User: What chemical problem does this site on TsaE, a tRNA threonylcarbamoyladenosine biosynthesis protein, pose for an antibody Fv?

Target: MTSLNFTLKNIHQAAQFVLKHAQSNILCFHGQMGAGKTTLIKAIIAQLTGDGAQANSPTFGLVNEYTNENGETLAYHFDLYRIEDEAEALDMGIEEYLYGDKTVFLEWPEKISGLLPDASHYQIDIIDQNERKIGLK

Starting Fv: VH: QVKLVQSGAEVKKPGASVKVSCKASGYIFIFFDTAWVRQAPGQGLEWIGEIDLILDEINYAQKFQGRATMTADTSTSTVYMELSSLRSEDTAVYYCARNNLLEKALDVWGQGTTVTVSS VL: DIQMTQSPSSLSASVGDRVTITCQASQDIGKLLNWYQQKPGKAPKLLIYYAKRLQSGVPSRFSGSGSGTDYTFTISSLQPEDIATYYCQQSVSLPWTFGGGTKVEIK

Predicted structure:
């Protein structure tokens, strides 16, 4: 299976698809504005933690840190939409996260294409108002 | 509180089938894959396959394709593994284990079920 | 299938010794490498995932390292309760495959 259609009602299937196909701790989500990247990332984190994760924003709202009930970091979520160039990403210290050992979810990864190590890449396409397709990129 | 409890030991003759159960508790059953791993006496670990209840996907190692059948009952949070056409070399301890998909690792194991195939 | 070659097959060491076990994959596995401990008559127990991340509750004397095809598991100071067989396992592709195991004994 290299792609999967989904809706909000069965978004957990898309979450499972992402997790099963991941081959890196860096998970990159491509797609147009409103495709559902943030919604899917939140669904993945909720599925992994049973809604027990706590979100923190250590750098100006561009990154969310998710911790488990023991305070251990599970994952980081970056939305790079508003990054203007790679220098801005470097100033926020993104390389510490990219070369770290925690799971990293990235939206708009093309904003830092020159900085990315090996990562797992996913494409979200809009099929219609309610339906999306997640695939390997 | 997270645990996997397996059915008891089985003694079978060559050519028979065996069905081992694995009951999960303490976690949301469908959010994790369940894998089966066996260990012949004095030997290492061998992955048999896994079942994904969200995607309705079952994967078997090629060696077991056609002989192993995995099923689940979500109402009892139980996975079953059936192995048919048994041979003496199928004598092993059979483990179920939870696949933590974020860790890509088997983070919780059942206690094991000994299956003895003897003529 | 990815073959996992584990060395040594057995070792004996004294309490307090540093123990090192190696695992070599037949191809690059991208640090998707786990270490399990199995005590006699017991199920395996996950110690380390993603080459170096300690599972919750695992003592800090256990560690892992490596990349590409070559991985190392270390017990910094062997304790009597560490008598076990240790297995590496790759999780990059199906079927998941294990190393042959390393039996660790106390002299």
């Amino acid at each position: 299976m290299t792609s999967l259609n989904f809706t909000l009602k069965n978004i957990h299937q898309a979450a499972q698809f992402v997790l099963k196909h991941a081959q890196s701790n860096i998970l990159c989500f491509h797609g147009q504005m409103g495709a559902g990247k943030t919604t899917l990332i939140k669904a993945i984190i909720a599925q992994l933690t049973g809604d027990g994760a706590q979100a923190n924003s250590p750098t100006f709202g561009l990154v969310n840190e998710y911790t488990n009930e023991n305070g251990e970091t599970l994952a980081y979520h970056f939305d790079l939409y508003r990054i203007e160039d790679e220098a801005e990403a470097l100033d926020m210290g993104i390389e510490e996260y990219l070369y770290g050992d925690k799971t990293v979810f990235l939206e708009w990864p093309e904003k830092i294409s020159g900085l990315l190590p090996d990562a797992s890449h996913y494409q979200i396409d809009i099929i219609d108002q309610n339906e999306r397709k997640i695939g390997l990129k | 509180q997270v645990k996997l409890v397996q059915s008891g030991a089985e003694v079978k003759k060559p050519g028979a089938s065996v069905k081992v159960s694995c009951k999960a508790s303490g976690y949301i059953f469908i959010f994790f894959d369940t894998a089966w791993v066996r260990q012949a006496p004095g030997q290492g670990l061998e992955w048999i396959g896994e079942i994904d209840l969200i995607l309705d996907e079952i994967n078997y190692a090629q060696k077991f394709q056609g002989r192993a059948t995995m099923t689940a009952d979500t109402s009892t949070s139980t996975v079953y593994m059936e192995l048919s056409s048994l041979r003496s070399e199928d004598t092993a301890v059979y483990y179920c284990a939870r696949n933590n998909l974020l860790e890509k690792a088997l983070d919780v194991w059942g206690q094991g079920t000994t299956v003895t195939v003897s003529s | 299938d990815i073959q996992m070659t584990q060395s040594p097959s057995s070792l004996s060491a004294s309490v307090g010794d540093r123990v090192t076990i190696t695992c070599q994959a037949s191809q690059d596995i991208g640090k998707l490498l786990n270490w399990y401990q199995q005590k006699p008559g017991k199920a395996p127990k996950l110690l380390i995932y993603y080459a170096k991340r300690l599972q919750s509750g695992v003592p800090s004397r256990f560690s892992g390292s490596g990349s590409g095809t070559d991985y190392t598991f270390t017990i910094s100071s062997l304790q009597p309760e560490d008598i076990a067989t240790y297995y590496c396992q790759q999780s990059v592709s199906l079927p998941w495959t294990f190393g042959g195991g390393t039996k660790v004994e106390i002299k």

Reply: The site mixes charged and amide side chains with leucines and exposed backbone, so a binder must cover nonpolar surface while replacing the water around polar groups. Every structure and effect described here comes from a computational model, not from measurement. Numbering is sequential along each chain, and the template is the best design so far.

User: Round 1 substitutes L to F at heavy-chain position 102 and R to L at light-chain position 53. What happens?

Reply: The prediction is essentially unchanged, so the template stays. Heavy-chain F102 keeps target L48 and T103 and adds L19. Light-chain L53 still touches target D101 but gives up K102 and the hydrogen bond to D101's backbone.

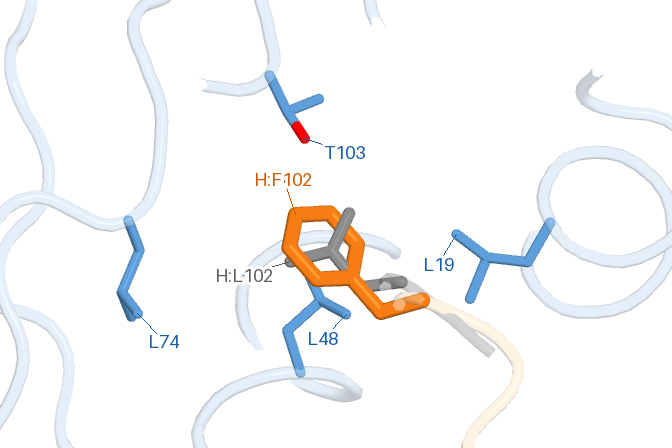
Heavy-chain L to F at position 102 near target L19, L48, L74 and T103, with the old side chain gray, the new orange and target residues blue. Here and below, any dashes link polar atoms that lie close in one sampled model; the discussion ignores those that don't recur across predictions.

User: And heavy-chain I to V at position 30 with D to E at 33?

Reply: The modelled interface holds level. Heavy-chain position 30 only grazes target Q16 either way. Heavy-chain E33 keeps the salt bridge to target K20 but loses the Q16 hydrogen bond, and heavy-chain E50 loses its own bridge. Neither substitution is kept.

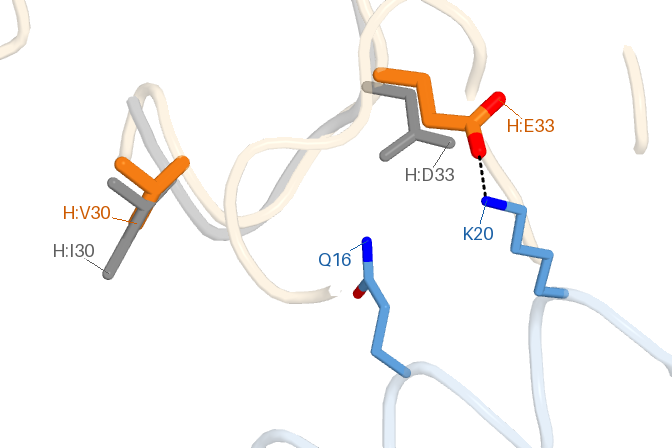
Heavy-chain D to E at position 33 and I to V at 30, with target Q16 and K20.

User: What about heavy-chain I to F at position 30 with F to E at 31?

Reply: This is a poorer predicted binder. Heavy-chain F30 finds no lasting contact, while E31 still lies against target Q47. Losing the aromatic ring there may matter, but the pair doesn't isolate it.

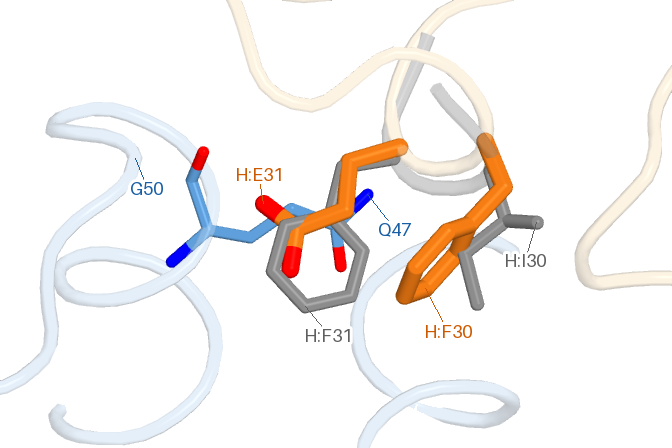
Heavy-chain F to E at position 31 and I to F at 30, with target Q47 and G50.

User: Round 4 tries heavy-chain F to W at position 31 and D to G at 52.

Reply: There is no clear predicted change, and the template stands. Heavy-chain W31 spreads across target A46, Q47 and G50, but G52 gives up the Q16 hydrogen bond and K20 salt bridge. The effects may cancel.

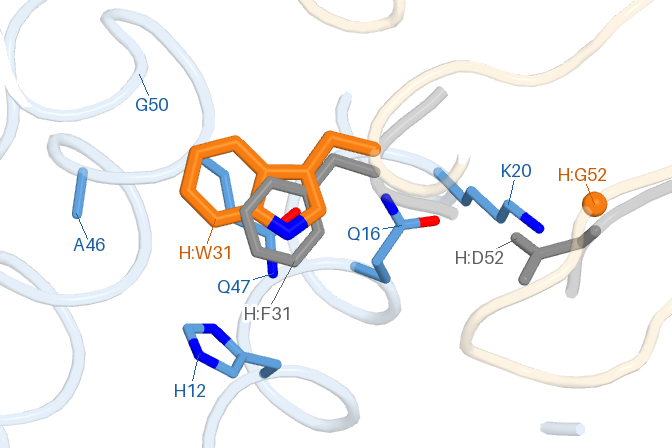
Heavy-chain F to W at position 31 and D to G at 52, with target Q16, K20 and Q47.

User: How do heavy-chain K to F at position 104 and light-chain R to Y at 53 fare?

Reply: They bring a large predicted loss, and the Fv cannot be placed reliably. Heavy-chain K104 donates hydrogen bonds to the backbone of target L19, K20 and A22. A phenyl ring cannot, which plausibly contributes.

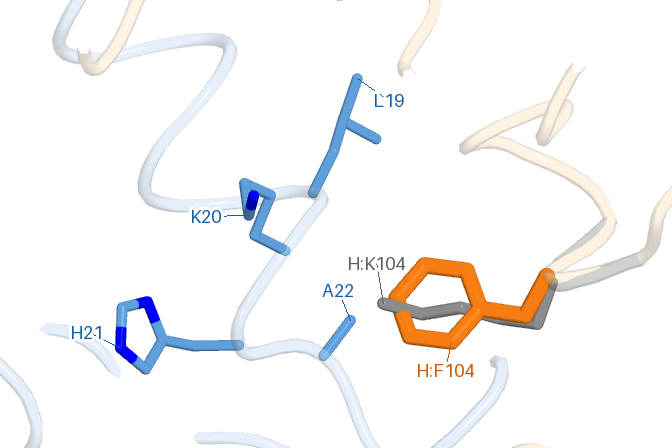
Heavy-chain K to F at position 104, overlaid on the template's pose, with target L19 to A22.

User: Round 6 pairs heavy-chain N to D at position 59 with light-chain L to D at 32.

Reply: The modelled interface deteriorates. Heavy-chain position 59 has no stable contact either way, while light-chain D32 loses leucine's contact with target Q23. Heavy-chain K104 also loses its bonds to the target backbone at L19 and K20.

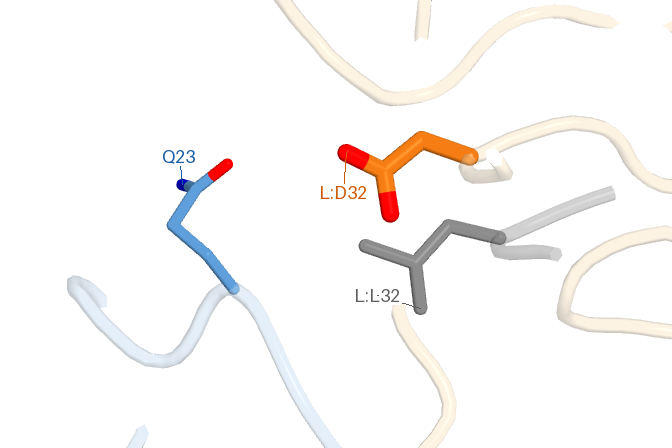
Light-chain L to D at position 32, with target Q23.

User: What of heavy-chain L to A at position 102 with light-chain R to Y at 53?

Reply: A predicted loss follows. Alanine seems too short to replace leucine against target L48 and T103. Light-chain Y53 also lacks arginine's bond to the target D101 backbone, so either could be responsible.

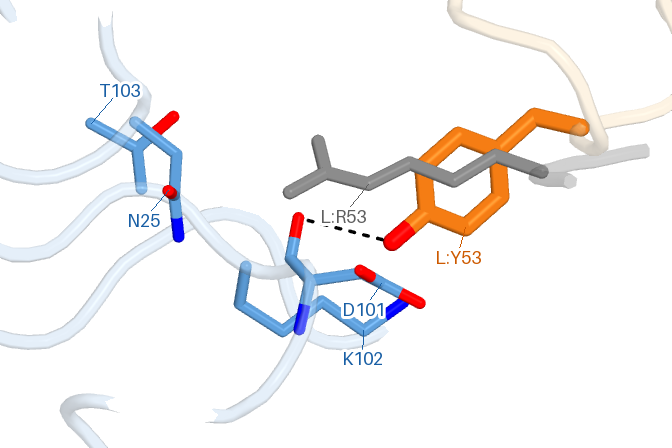
Light-chain R to Y at position 53, with target N25, D101, K102 and T103.

User: Round 8 makes heavy-chain D to Y at position 33 and E to Q at 57.

Reply: It is a far poorer predicted binder, with no dependable binding geometry. Both original carboxylates pair with target K20, so removing their charge while adding a bulky ring probably disrupts that cluster.

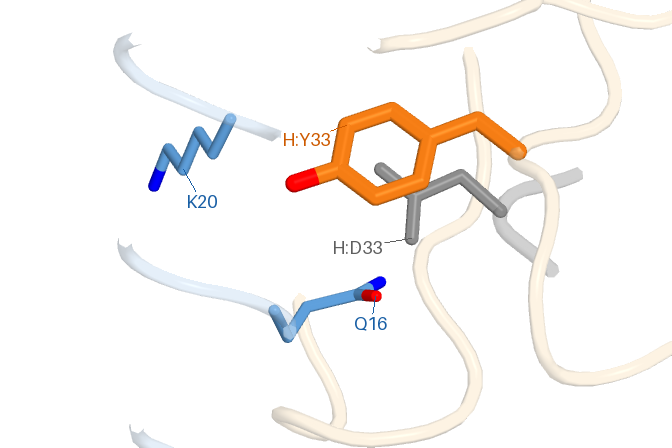
Heavy-chain D to Y at position 33, with target Q16 and K20.

User: And heavy-chain K to V at position 104 with light-chain Y to T at 50?

Reply: The predicted loss is large, leaving the new contacts uncertain. Valine cannot supply lysine's hydrogen bonds to the target backbone, and threonine lacks the ring that rests on target N25.

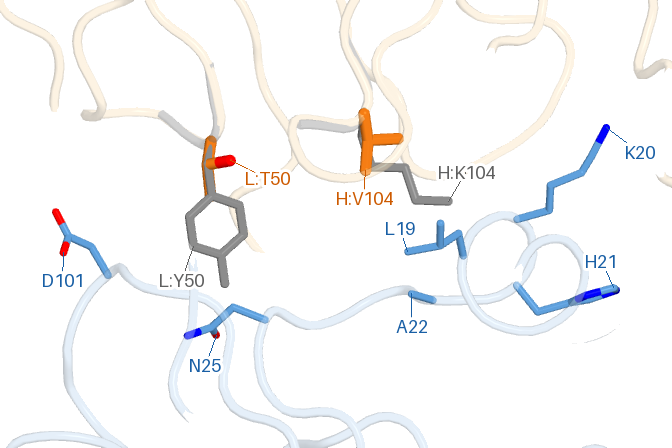
Heavy-chain K to V at position 104 and light-chain Y to T at 50, overlaid on the template's pose, with target K20, A22 and N25.

User: Round 10 combines heavy-chain I to V at position 54 with light-chain L to P at 32.

Reply: The modelled interface improves, and this becomes the template. Heavy-chain V54 keeps target H12, Q13 and Q16, and light-chain P32 keeps target Q23, so their own contacts don't explain it. A subtle repositioning may: heavy-chain F31 gains a backbone hydrogen bond with target Q16, heavy-chain F32 meets target L48, and light-chain K31 bonds to target S24.

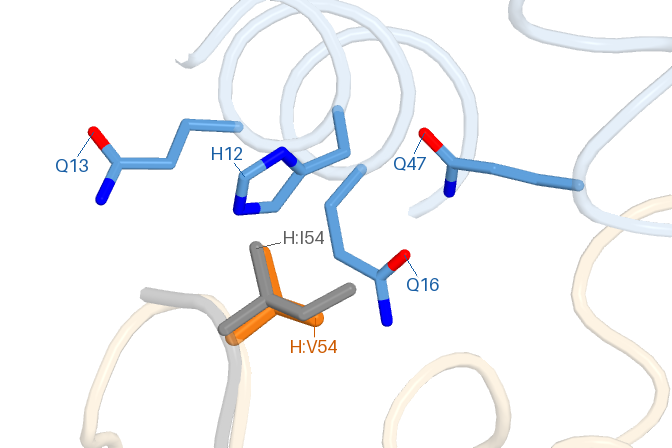
Heavy-chain I to V at position 54, with target H12, Q13 and Q16.

User: What comes of heavy-chain F to Y at position 31 with light-chain R to A at 53?

Reply: A predicted gain, and both carry forward. Heavy-chain Y31 retains phenylalanine's contacts with target H12, Q16 and Q47. Light-chain A53 merely touches target D101, whereas the outgoing template's arginine bonds to N25, G100 and D101. The contacts leave this gain unexplained.

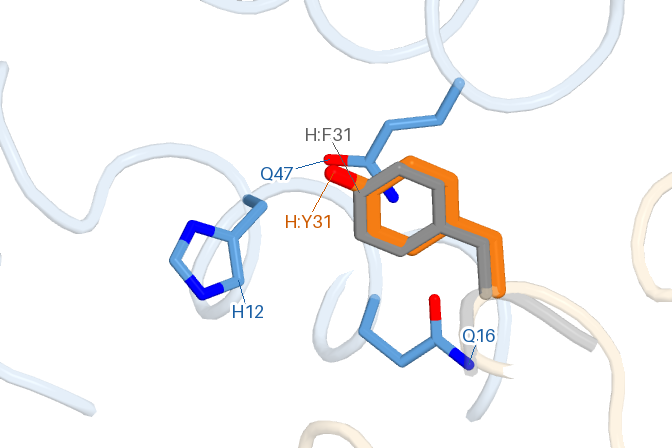
Heavy-chain F to Y at position 31, with target H12, Q16 and Q47.

User: Round 12 tries heavy-chain D to Y at position 52 and V to E at 54.

Reply: The modelled interface deteriorates sharply. Heavy-chain E54 keeps valine's neighbors, but Y52 lies against target K20 without a salt bridge, and heavy-chain D33 and E50 lose theirs too. The ring may crowd the lysine away from its partners.

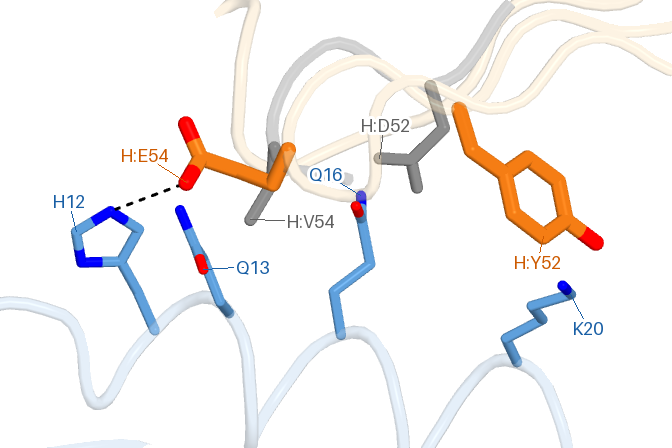
Heavy-chain V to E at position 54 and D to Y at 52, with target H12, Q13, Q16 and K20.

User: How about heavy-chain Y to L at position 31 with K to H at 104?

Reply: This is a much poorer predicted binder. Heavy-chain L31 keeps target Q47 but loses H12 and Q16. Heavy-chain H104 bonds to the target backbone at L19 and K20 but loses A22. Lysine's reach and charge may matter beyond hydrogen bonding alone.

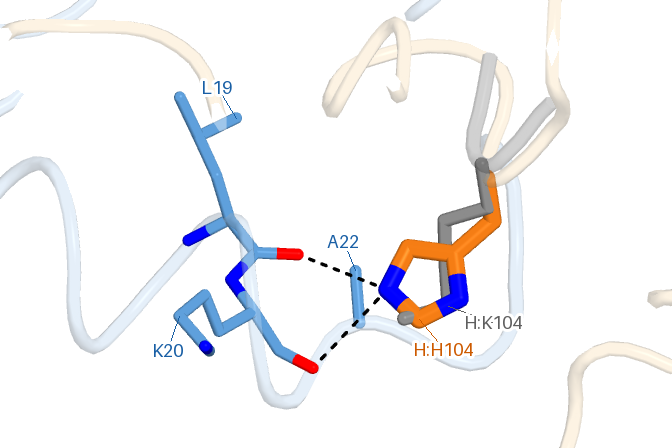
Heavy-chain K to H at position 104, with target L19, K20 and A22.

User: Round 14 pairs heavy-chain D to N at position 52 with light-chain S to R at 56.

Reply: Predicted binding stays about the same, so neither is adopted. Heavy-chain N52 keeps the target Q16 hydrogen bond but loses the K20 salt bridge. Light-chain R56 trades a hydrogen bond with target E72 for a salt bridge, possibly compensating.

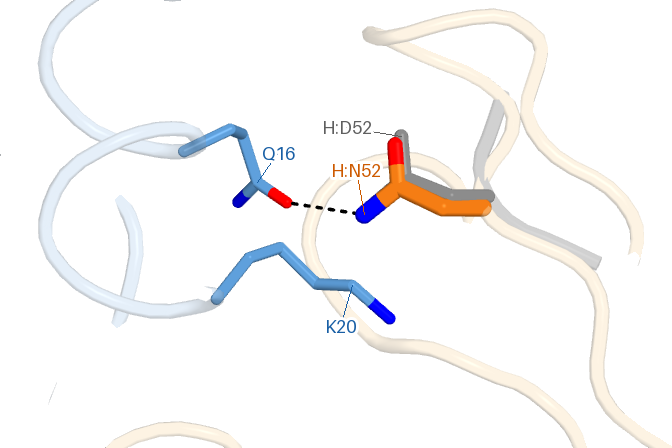
Heavy-chain D to N at position 52, with target Q16 and K20.

User: And heavy-chain L to F at position 55, with light-chain Y to N at 49 and V to R at 92?

Reply: The result is a better predicted binder and the new template. Heavy-chain F55 keeps target Q13 and Q16, leaves K20 and reaches L4 and F17, nonpolar partners suited to a ring. Light-chain R92 adds packing to its backbone hydrogen bond with target Q23, while light-chain N49 drops a marginal contact with target D101. No substitution earns the credit alone.

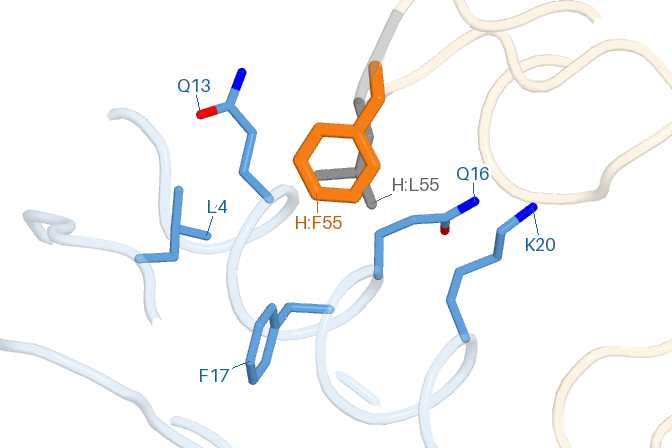
Heavy-chain L to F at position 55, with target L4, Q13, Q16 and F17.

User: Which design is best overall?

Reply: The round 15 template, a large predicted gain over the start with a confidently modelled interface. It carries heavy-chain Y31, V54 and F55 and light-chain P32, N49, A53 and R92.

Sequence: VH: QVKLVQSGAEVKKPGASVKVSCKASGYIFIYFDTAWVRQAPGQGLEWIGEIDLVFDEINYAQKFQGRATMTADTSTSTVYMELSSLRSEDTAVYYCARNNLLEKALDVWGQGTTVTVSS VL: DIQMTQSPSSLSASVGDRVTITCQASQDIGKPLNWYQQKPGKAPKLLINYAKALQSGVPSRFSGSGSGTDYTFTISSLQPEDIATYYCQQSRSLPWTFGGGTKVEIK

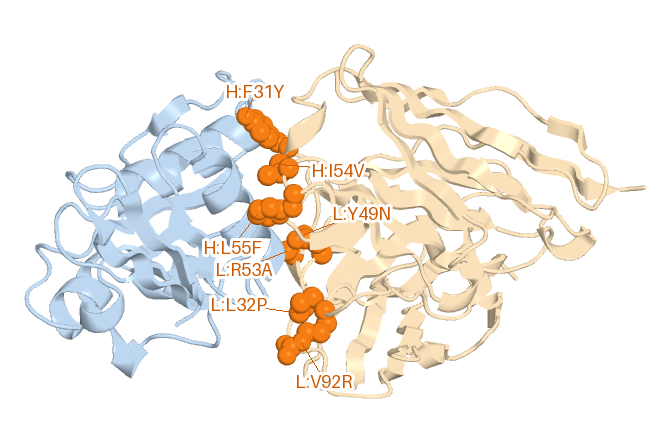
The final complex, with the target pale blue, the binder pale orange and substituted side chains as orange spheres.

User: What does this target want from a binder?

Reply: The predictions favor heavy-chain carboxylates at 33, 50 and 52 around target K20, and heavy-chain K104 against the target backbone near A22. Around these, they favor heavy-chain packing: an aromatic at 31 by target Q47, valine at 54 by Q13, phenylalanine at 55 by L4 and F17, and a sizable hydrophobe at 102 by L48. On the light chain, they favor P32, Y50 and R92 around target Q23, while position 53 can be small.

Since substitutions always come in groups, the warnings are inferences: avoid replacing heavy-chain K104, putting bulky rings at heavy-chain 33 or 52, removing the ring at heavy-chain 31, or placing an acid at light-chain 32.